# Nanobody design against a DUF2190 family protein from Chitinophagaceae

Target sequence: MLNQIQSGYSLQLAAPADGVVGGQMYGVGNFIGVVVADAAEGEQFTLVIKGAFDAVKKKAGEAWSQGDALYYSADDGLTKTAGADPVLPLAGYAYADAASADVVGSILLK

Starting nanobody (VHH), numbered sequentially like the target: DVQLQASGGGSVQAGGSLRLSCVASQNSIFRYYVGWYRQVPGSQRERVALIVDDDIEYAGSVEGRFTISRDNAKNSIYLQMNNLKPEDSAVYYCRANSYRGYWGQGTQVTVSS

Modelled complex:
């Protein structure tokens, strides 16, 4: 008996009130990923939760070393600081180094 | 399909200015990620200027001389290049949307001393 729903590399979700933009990172609880294509509020969209991605929003002022754990903040983008109250969800690991002043980086999703 | 059309390149003497434009074929393509890149033959493409959401970044070699801007009403982004130097000579490319990576065709900038 097959109980698999799908491969688990992506999710189908309904877009939030402000919609989503292709290429942005997006999170629902611990599901963190990259949006495939634009979607308006209530439309279905694909969130890719596996793979390596460049040009994802990075919290300015943090230098990354390859392999650093990265946590998702909707406001700041990816950060090395998991924070507290609330604790930010783990998104993945730095795929490459990034300079402190960079506003984007590369991530391997968890 | 989304198409990006870059223009505004040309030849200019050192110290001069040029303004590059990039127009998208569809609305909203420039809402989140927009950037300008350049490439000299035999080298990798270098990111020159970037807007991600509301954050702006410039390559150190152009900071203070180049300004990226966005006009969503015109589906356009721009690169104002002031005080141009011979080392700024390259093909300049616009880019939108980081996942799909839409690219313009490129526009040649040549700066003579």
């Amino acid at each position: 008996m097959l109980n698999q729903i799908q491969s688990g590399y992506s999710l189908q979700l309904a877009a939030p009130a402000d919609g989503v933009v292709g290429g942005q990172m997006y999170g629902v609880g611990n599901f963190i990923g990259v949006v495939v294509a634009d979607a308006a509020e209530g439309e279905q969209f694909t969130l890719v939760i596996k793979g390596a991605f460049d040009a994802v929003k990075k919290k300015a002022g943090e230098a990354w070393s390859q392999g650093d754990a990265l946590y998702y903040s909707a406001d700041d983008g990816l950060t090395k600081t998991a924070g507290a109250d609330p604790v930010l969800p783990l998104a993945g690991y730095a795929y490459a180094d990034a300079a402190s002043a960079d506003v984007v980086g590369s991530i391997l999703l968890k | 399909d989304v198409q990006l059309q870059a223009s505004g390149g040309g030849s200019v003497q050192a110290g001069g200015s040029l303004r590059l434009s990039c127009v998208a074929s569809q609305n909203s393509i420039f809402r989140y990620y927009v950037g300008w890149y350049r490439q000299v033959p035999g080298s990798q493409r270098e990111r020159v200027a970037l807007i991600v959401d509301d954050d702006i970044e410039y390559a150190g070699s152009v900071e203070g001389r180049f300004t990226i801007s966005r006009d969503n009403a015109k589906n356009s982004i721009y690169l104002q290049m002031n005080n141009l130097k011979p080392e700024d000579s390259a093909v300049y490319y616009c880019r939108a949307n980081s996942y799909r990576g839409y690219w313009g065709q490129g526009t040649q900038v040549t700066v003579s001393s």

All structures and effects here were computed rather than measured, with each outcome drawn from a comparison of predicted interfaces.

## 1. Glu57→Val and Ser98→Glu

The binder's Glu57, in CDR2, lay against target Asp102 and Val103 and hydrogen-bonded to the Val103 backbone. Its Ser98, in CDR3, bonded to the backbone of target Gly23. With both edits in place, the mutant was predicted to underperform the starting design. It had no reliable placement, so neither edit could be singled out.

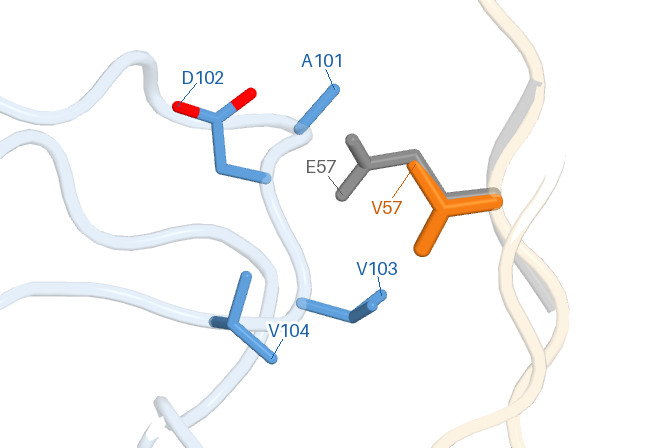
Glu57→Val, overlaid on the earlier pose near target Asp102 and Val103, with the old side chain gray, the new one orange and target residues blue. Each close-up shows one of several predicted models, with close polar atoms joined by dashes; the discussion ignores those that don't recur across predictions.

## 2. Tyr32→Phe and Val52→Pro

The binder's Tyr32, in CDR1, rested on target Val21 and Gln24, and its Val52, in CDR2, on target Lys57 and Val104. Once these edits were introduced, the nanobody became a weaker predicted binder, with an uncertain pose. Losing the tyrosine hydroxyl or constraining CDR2 with proline could each have contributed.

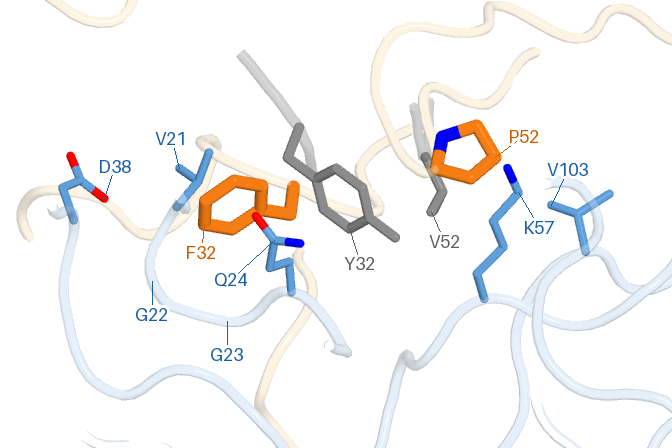
Tyr32→Phe and Val52→Pro, with target Val21, Gln24, Lys57 and Val103.

## 3. Tyr33→Glu and Asn97→Tyr

Binder Tyr33, in CDR1, contacted target Ala55, while Asn97, in CDR3, lay against target Gly22 and hydrogen-bonded to its backbone. In summary, the pair was a predicted setback. No dependable pose emerged. A carboxylate may have suited the nonpolar Ala55 poorly, or a ring may have crowded position 97.

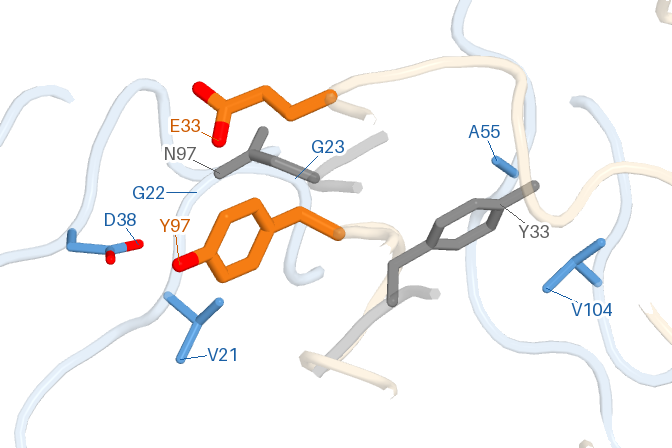
Asn97→Tyr and Tyr33→Glu, with target Gly22, Gly23 and Ala55.

## 4. Arg31→Val and Tyr33→His

In the binder's CDR1, Arg31 only grazed target Val21 and Asp38, and Tyr33 sat against target Ala55. With the nanobody carrying these edits, its predicted affinity fell. The pose was unresolved, though histidine, like glutamate before it, perhaps offered Ala55 too little nonpolar surface.

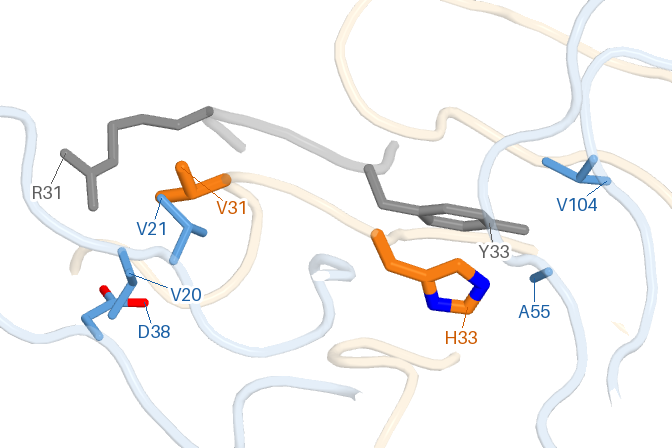
Arg31→Val and Tyr33→His, with target Val21, Asp38 and Ala55.

## 5. Tyr32→Pro and Ser98→Lys

These edits removed binder Tyr32 from target Val21 and Gln24, and binder Ser98 from the backbone of target Gly23. With them in place, the mutant was predicted to trail the starting design, still the current lead. It could not be placed reliably. Either charge at position 98 had now accompanied a loss, though always alongside another edit.

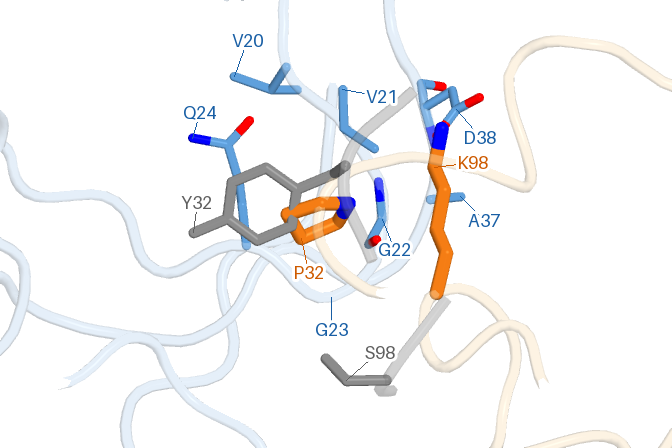
Tyr32→Pro and Ser98→Lys, overlaid on the earlier pose near target Val21, Gly23 and Gln24.

## 6. Val34→Ala and Glu57→Gly

Binder Val34, in CDR1, had no consistent target contact. Binder Glu57 bonded to the target's Val103 backbone but held its negative charge near target Asp102. Once both edits were introduced, the nanobody became a tighter predicted binder and took over as the current lead.

Ala34 stayed clear of the target, Gly57 just brushed Val103, and binder Val52 gained contact with Val103. Relief of charge repulsion may have outweighed the lost hydrogen bond. Valine had also removed that charge in mutant 1, however, so glycine's small size or the partner edits may have mattered too.

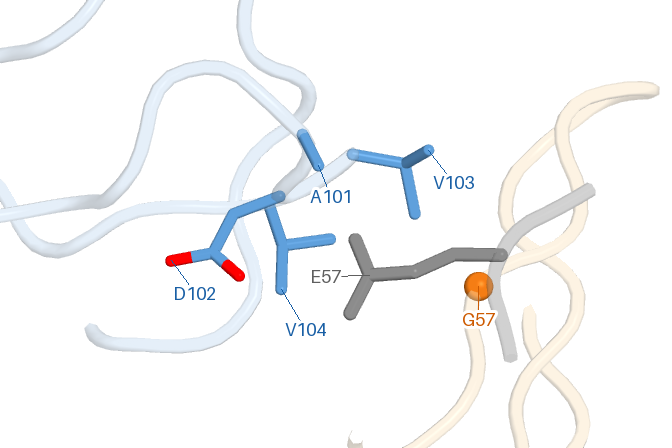
Glu57→Gly, with target Asp102, Val103 and Val104.

## 7. Tyr32→Phe and Gly57→Lys

In the current lead, Tyr32 lay across target Val21, Gly23 and Gln24, and Gly57 skimmed target Val103. In summary, these edits were a large predicted setback. Without a trustworthy pose, there was no evidence that the new lysine paired with target Asp102. Its bulk or the missing hydroxyl at position 32 could have been responsible.

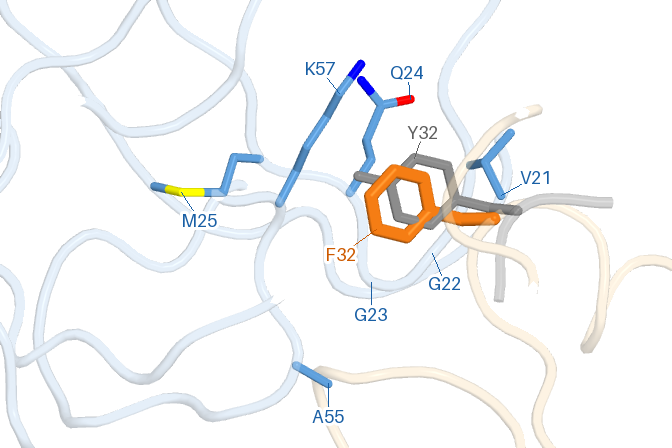
Tyr32→Phe, with target Val21, Gly23 and Gln24.

## 8. Arg31→Tyr and Tyr99→Phe

Binder Arg31 now rested on target Val21 and hydrogen-bonded to the Val20 backbone. Binder Tyr99, in CDR3, covered a hydrophobic patch formed by target Val34, Val36, Val48 and Phe53. With the nanobody carrying both edits, its expected affinity dropped.

Phe99 kept the whole patch, but Tyr31 made no lasting contact. The loss of arginine therefore seemed the likelier cost, and new packing between the binder's framework Arg47 and target Val104 did not compensate.

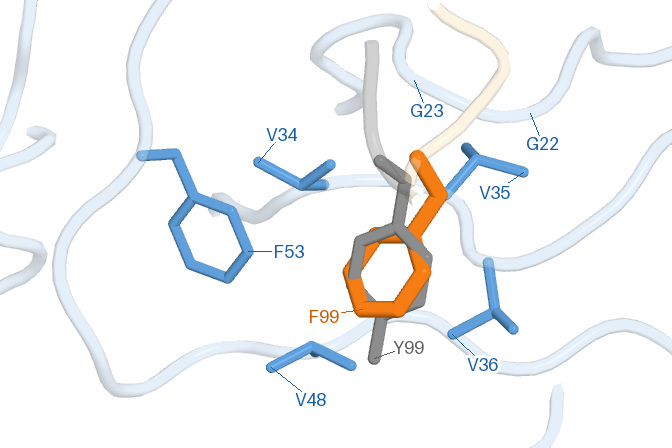
Tyr99→Phe, with target Val34, Val36, Val48 and Phe53.

## 9. Arg31→Leu and Tyr32→Asn

Together, binder Arg31 and Tyr32 contacted target Val20, Val21, Gly23 and Gln24. With both replaced, the mutant was predicted to underperform the current lead by a wide margin. Its position on the target was uncertain. Leucine lacks arginine's side-chain hydrogen-bond donors and asparagine lacks a broad ring, so CDR1 plausibly lost its hold.

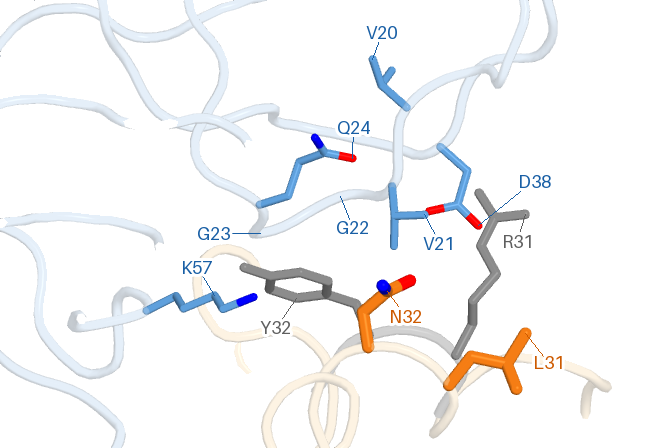
Tyr32→Asn and Arg31→Leu, with target Val20, Val21, Gly23 and Gln24.

## 10. Ile56→Tyr and Asn97→Leu

Binder Ile56, in CDR2, made glancing contact with target Val103, as did Asn97 with target Gly22, Gly23 and Val36. Once these edits were introduced, the nanobody became a much weaker predicted binder. No credible pose was found. A light contact need not mean spare room, and either replacement may have fitted poorly.

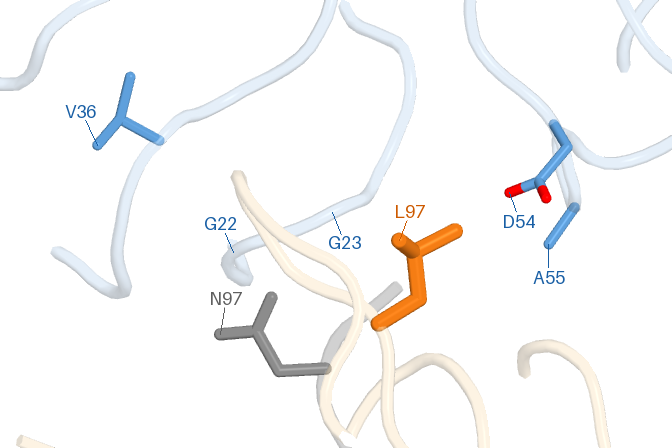
Asn97→Leu, with target Gly22, Gly23 and Val36.

## 11. Asp55→Lys and Asn97→Ser

Binder Asp55, in CDR2, lay against target Val103, and Asn97 hovered beside target Gly22, Gly23 and Val36. In summary, the pair was a setback in the predictions.

Lys55 reached target Lys57 as well as Val103, while Ser97 only brushed target Ala55. Binder Ser28 gained a hydrogen bond to target Asp38 and binder Asp54 a salt bridge to target Lys57, but binder Leu50 lost Val103. That loss, or the meeting of two lysines, may have outweighed the gains.

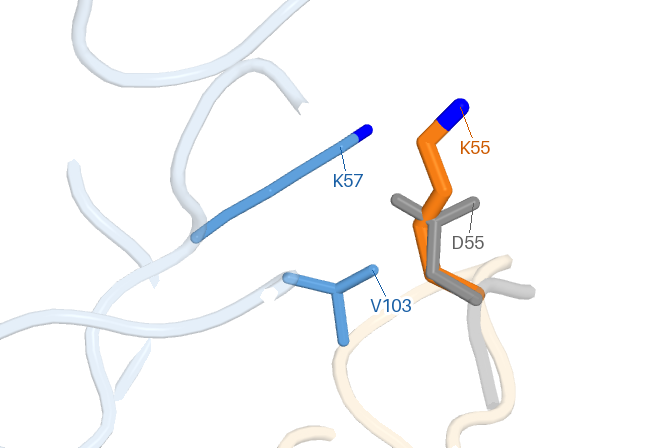
Asp55→Lys, with target Lys57 and Val103.

## 12. Arg31→Lys and Tyr32→Asp

Binder Arg31 engaged target Val20 and Val21, beside the Tyr32 ring on target Val21, Gly23 and Gln24. With the nanobody carrying these edits, its predicted affinity fell sharply, and the pose became unreliable. Lysine preserved the positive charge, so suspicion fell more on aspartate, a short anion replacing an aromatic ring near target Asp38.

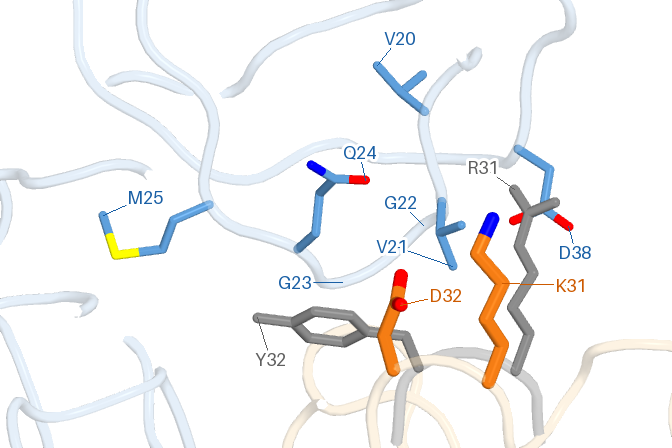
Tyr32→Asp and Arg31→Lys, with target Val21, Gln24 and Asp38.

## 13. Tyr32→Val and Asn97→Tyr

Binder Tyr32 spanned target Val21, Gly23 and Gln24, while Asn97 lightly met target Gly22, Gly23 and Val36. With both edits in place, the mutant was predicted to fall far behind the current lead. It had no convincing placement. Valine may have been too short for position 32, or tyrosine too bulky for position 97.

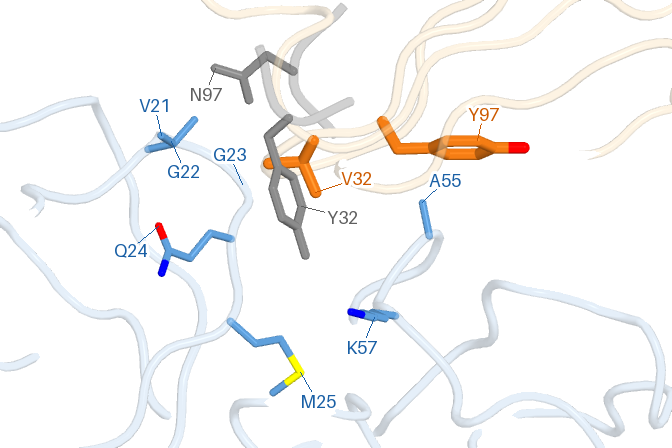
Tyr32→Val and Asn97→Tyr, with target Val21, Gly22, Gly23 and Gln24.

## 14. Asn97→Val and Arg100→Asn

In the binder's CDR3, Asn97 had only marginal contact with target Gly22, Gly23 and Val36, and Arg100 had no persistent contact. Once these edits were introduced, the nanobody became a much tighter predicted binder, and this mutant became the current lead.

Val97 settled against target Ala55, while Asn100 stayed off the interface. Binder Tyr32 left target Val21 and formed hydrogen bonds to the backbone of target Ala55 and Lys57. Binder Ser28 bonded to target Asp38, and Ser98 lost its bond to target Gly23. A compact hydrophobic residue at 97 may have let the loops reseat, consistent with the losses seen with leucine, tyrosine and serine, though Asn100 could have contributed indirectly.

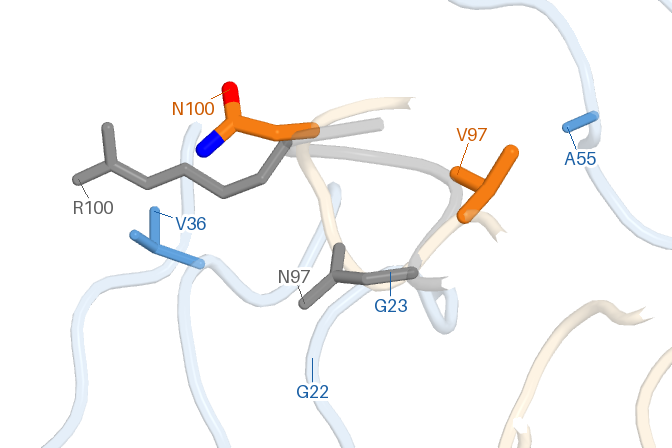
Asn97→Val and Arg100→Asn, with target Gly22, Gly23, Val36 and Ala55.

## 15. Ser28→Asn and Tyr99→Trp

Binder Ser28, in CDR1, hydrogen-bonded to target Asp38, and Tyr99 covered target Val34, Val36, Val48 and Phe53. In summary, these edits were a major predicted setback. The pose was no longer well defined. A patch that accommodated tyrosine and phenylalanine may have been too tight for tryptophan, although Asn28 could not be ruled out.

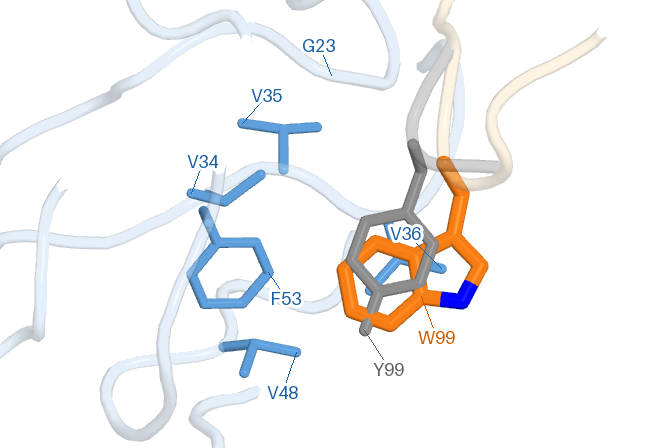
Tyr99→Trp, with target Val34, Val36, Val48 and Phe53.

## 16. Asp54→Lys and Val97→Ser

Binder Asp54, in CDR2, had no stable target contact, while Val97 rested on target Ala55. With the nanobody carrying both edits, its modelled affinity fell steeply.

Lys54 brought a positive charge close to target Lys57, and Ser97 merely grazed target Gly22. Binder Tyr32 returned to target Val21, losing Gly23 and its bond to Ala55, and the bond from binder Ser28 to target Asp38 disappeared. Repulsion and a partial reversal of the reseating probably both hurt.

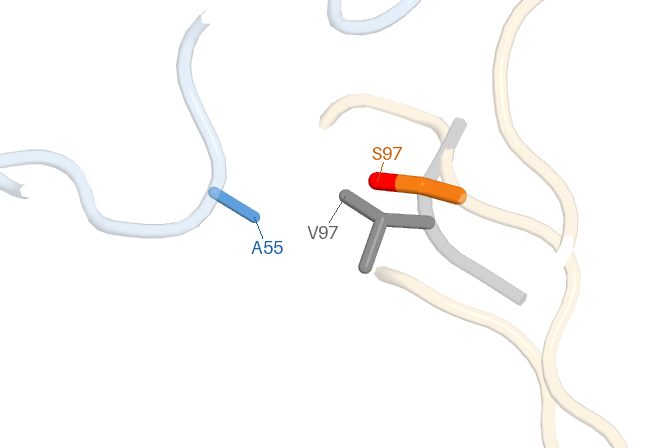
Val97→Ser, with target Ala55.

## 17. Leu50→Ile and Gly101→Ser

Binder Leu50, in CDR2, lay against target Val103 and Val104, and Gly101, in CDR3, had no regular contact. With both edits in place, the mutant was predicted to outperform the current lead and replaced it.

Ile50 touched the same valines, and Ser101 stayed away from the target. Binder Arg47 gained contact with Val104, while Ser28 lost its bond to target Asp38. Isoleucine may have fitted more snugly, but the contacts did not clearly explain the gain.

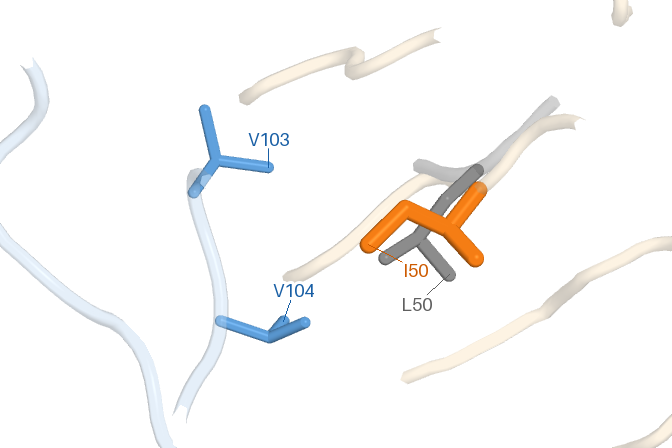
Leu50→Ile, with target Val103 and Val104.

## The final design

Mutant 17 was the best overall, with a confident modelled interface and far better predicted binding than the start. It carried Val34→Ala, Leu50→Ile, Glu57→Gly, Asn97→Val, Arg100→Asn and Gly101→Ser.

Final sequence: DVQLQASGGGSVQAGGSLRLSCVASQNSIFRYYAGWYRQVPGSQRERVAIIVDDDIGYAGSVEGRFTISRDNAKNSIYLQMNNLKPEDSAVYYCRAVSYNSYWGQGTQVTVSS

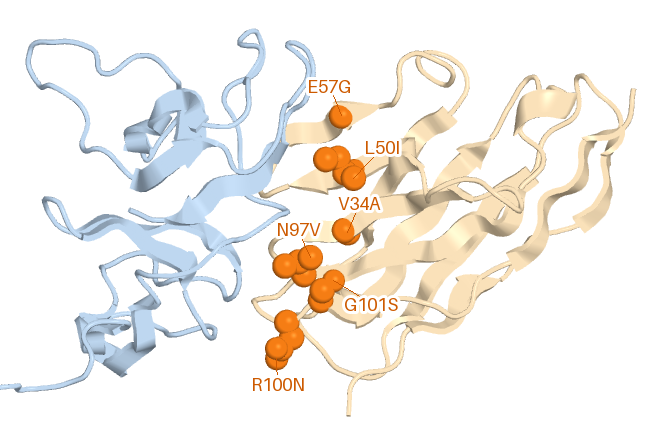
The final complex, with the target pale blue, the binder pale orange and side chains differing from the start as orange spheres.

## What the target wants from a binder

Because edits came in pairs, these preferences remained inferences. The predictions favored hydrophobic cover for the target's valine-rich surface: binder Tyr99 on target Val34, Val36, Val48 and Phe53, and binder Ile50 and Val52 on target Val103 and Val104. Around target Ala55, they favored a compact valine at binder position 97 and tyrosines at 32 and 33. Tyr32 also contacted target Gly23 and Gln24 and bonded to the Ala55 and Lys57 backbone, and every mutant that replaced it lost a reliable pose.

Complementary charges completed the modelled interface. Binder Arg31, Arg47 and Arg95 formed salt bridges with target Asp38, Asp102 and Asp54, respectively, and binder Asp53 paired with target Lys57.

The predictions favored glycine at binder position 57 over an acid facing target Asp102. They argued against lysine at binder positions 54 or 55, near target Lys57, and against serine or larger residues at 97. More tentatively, they disfavored replacing binder Arg31, charging position 98 or putting tryptophan at 99.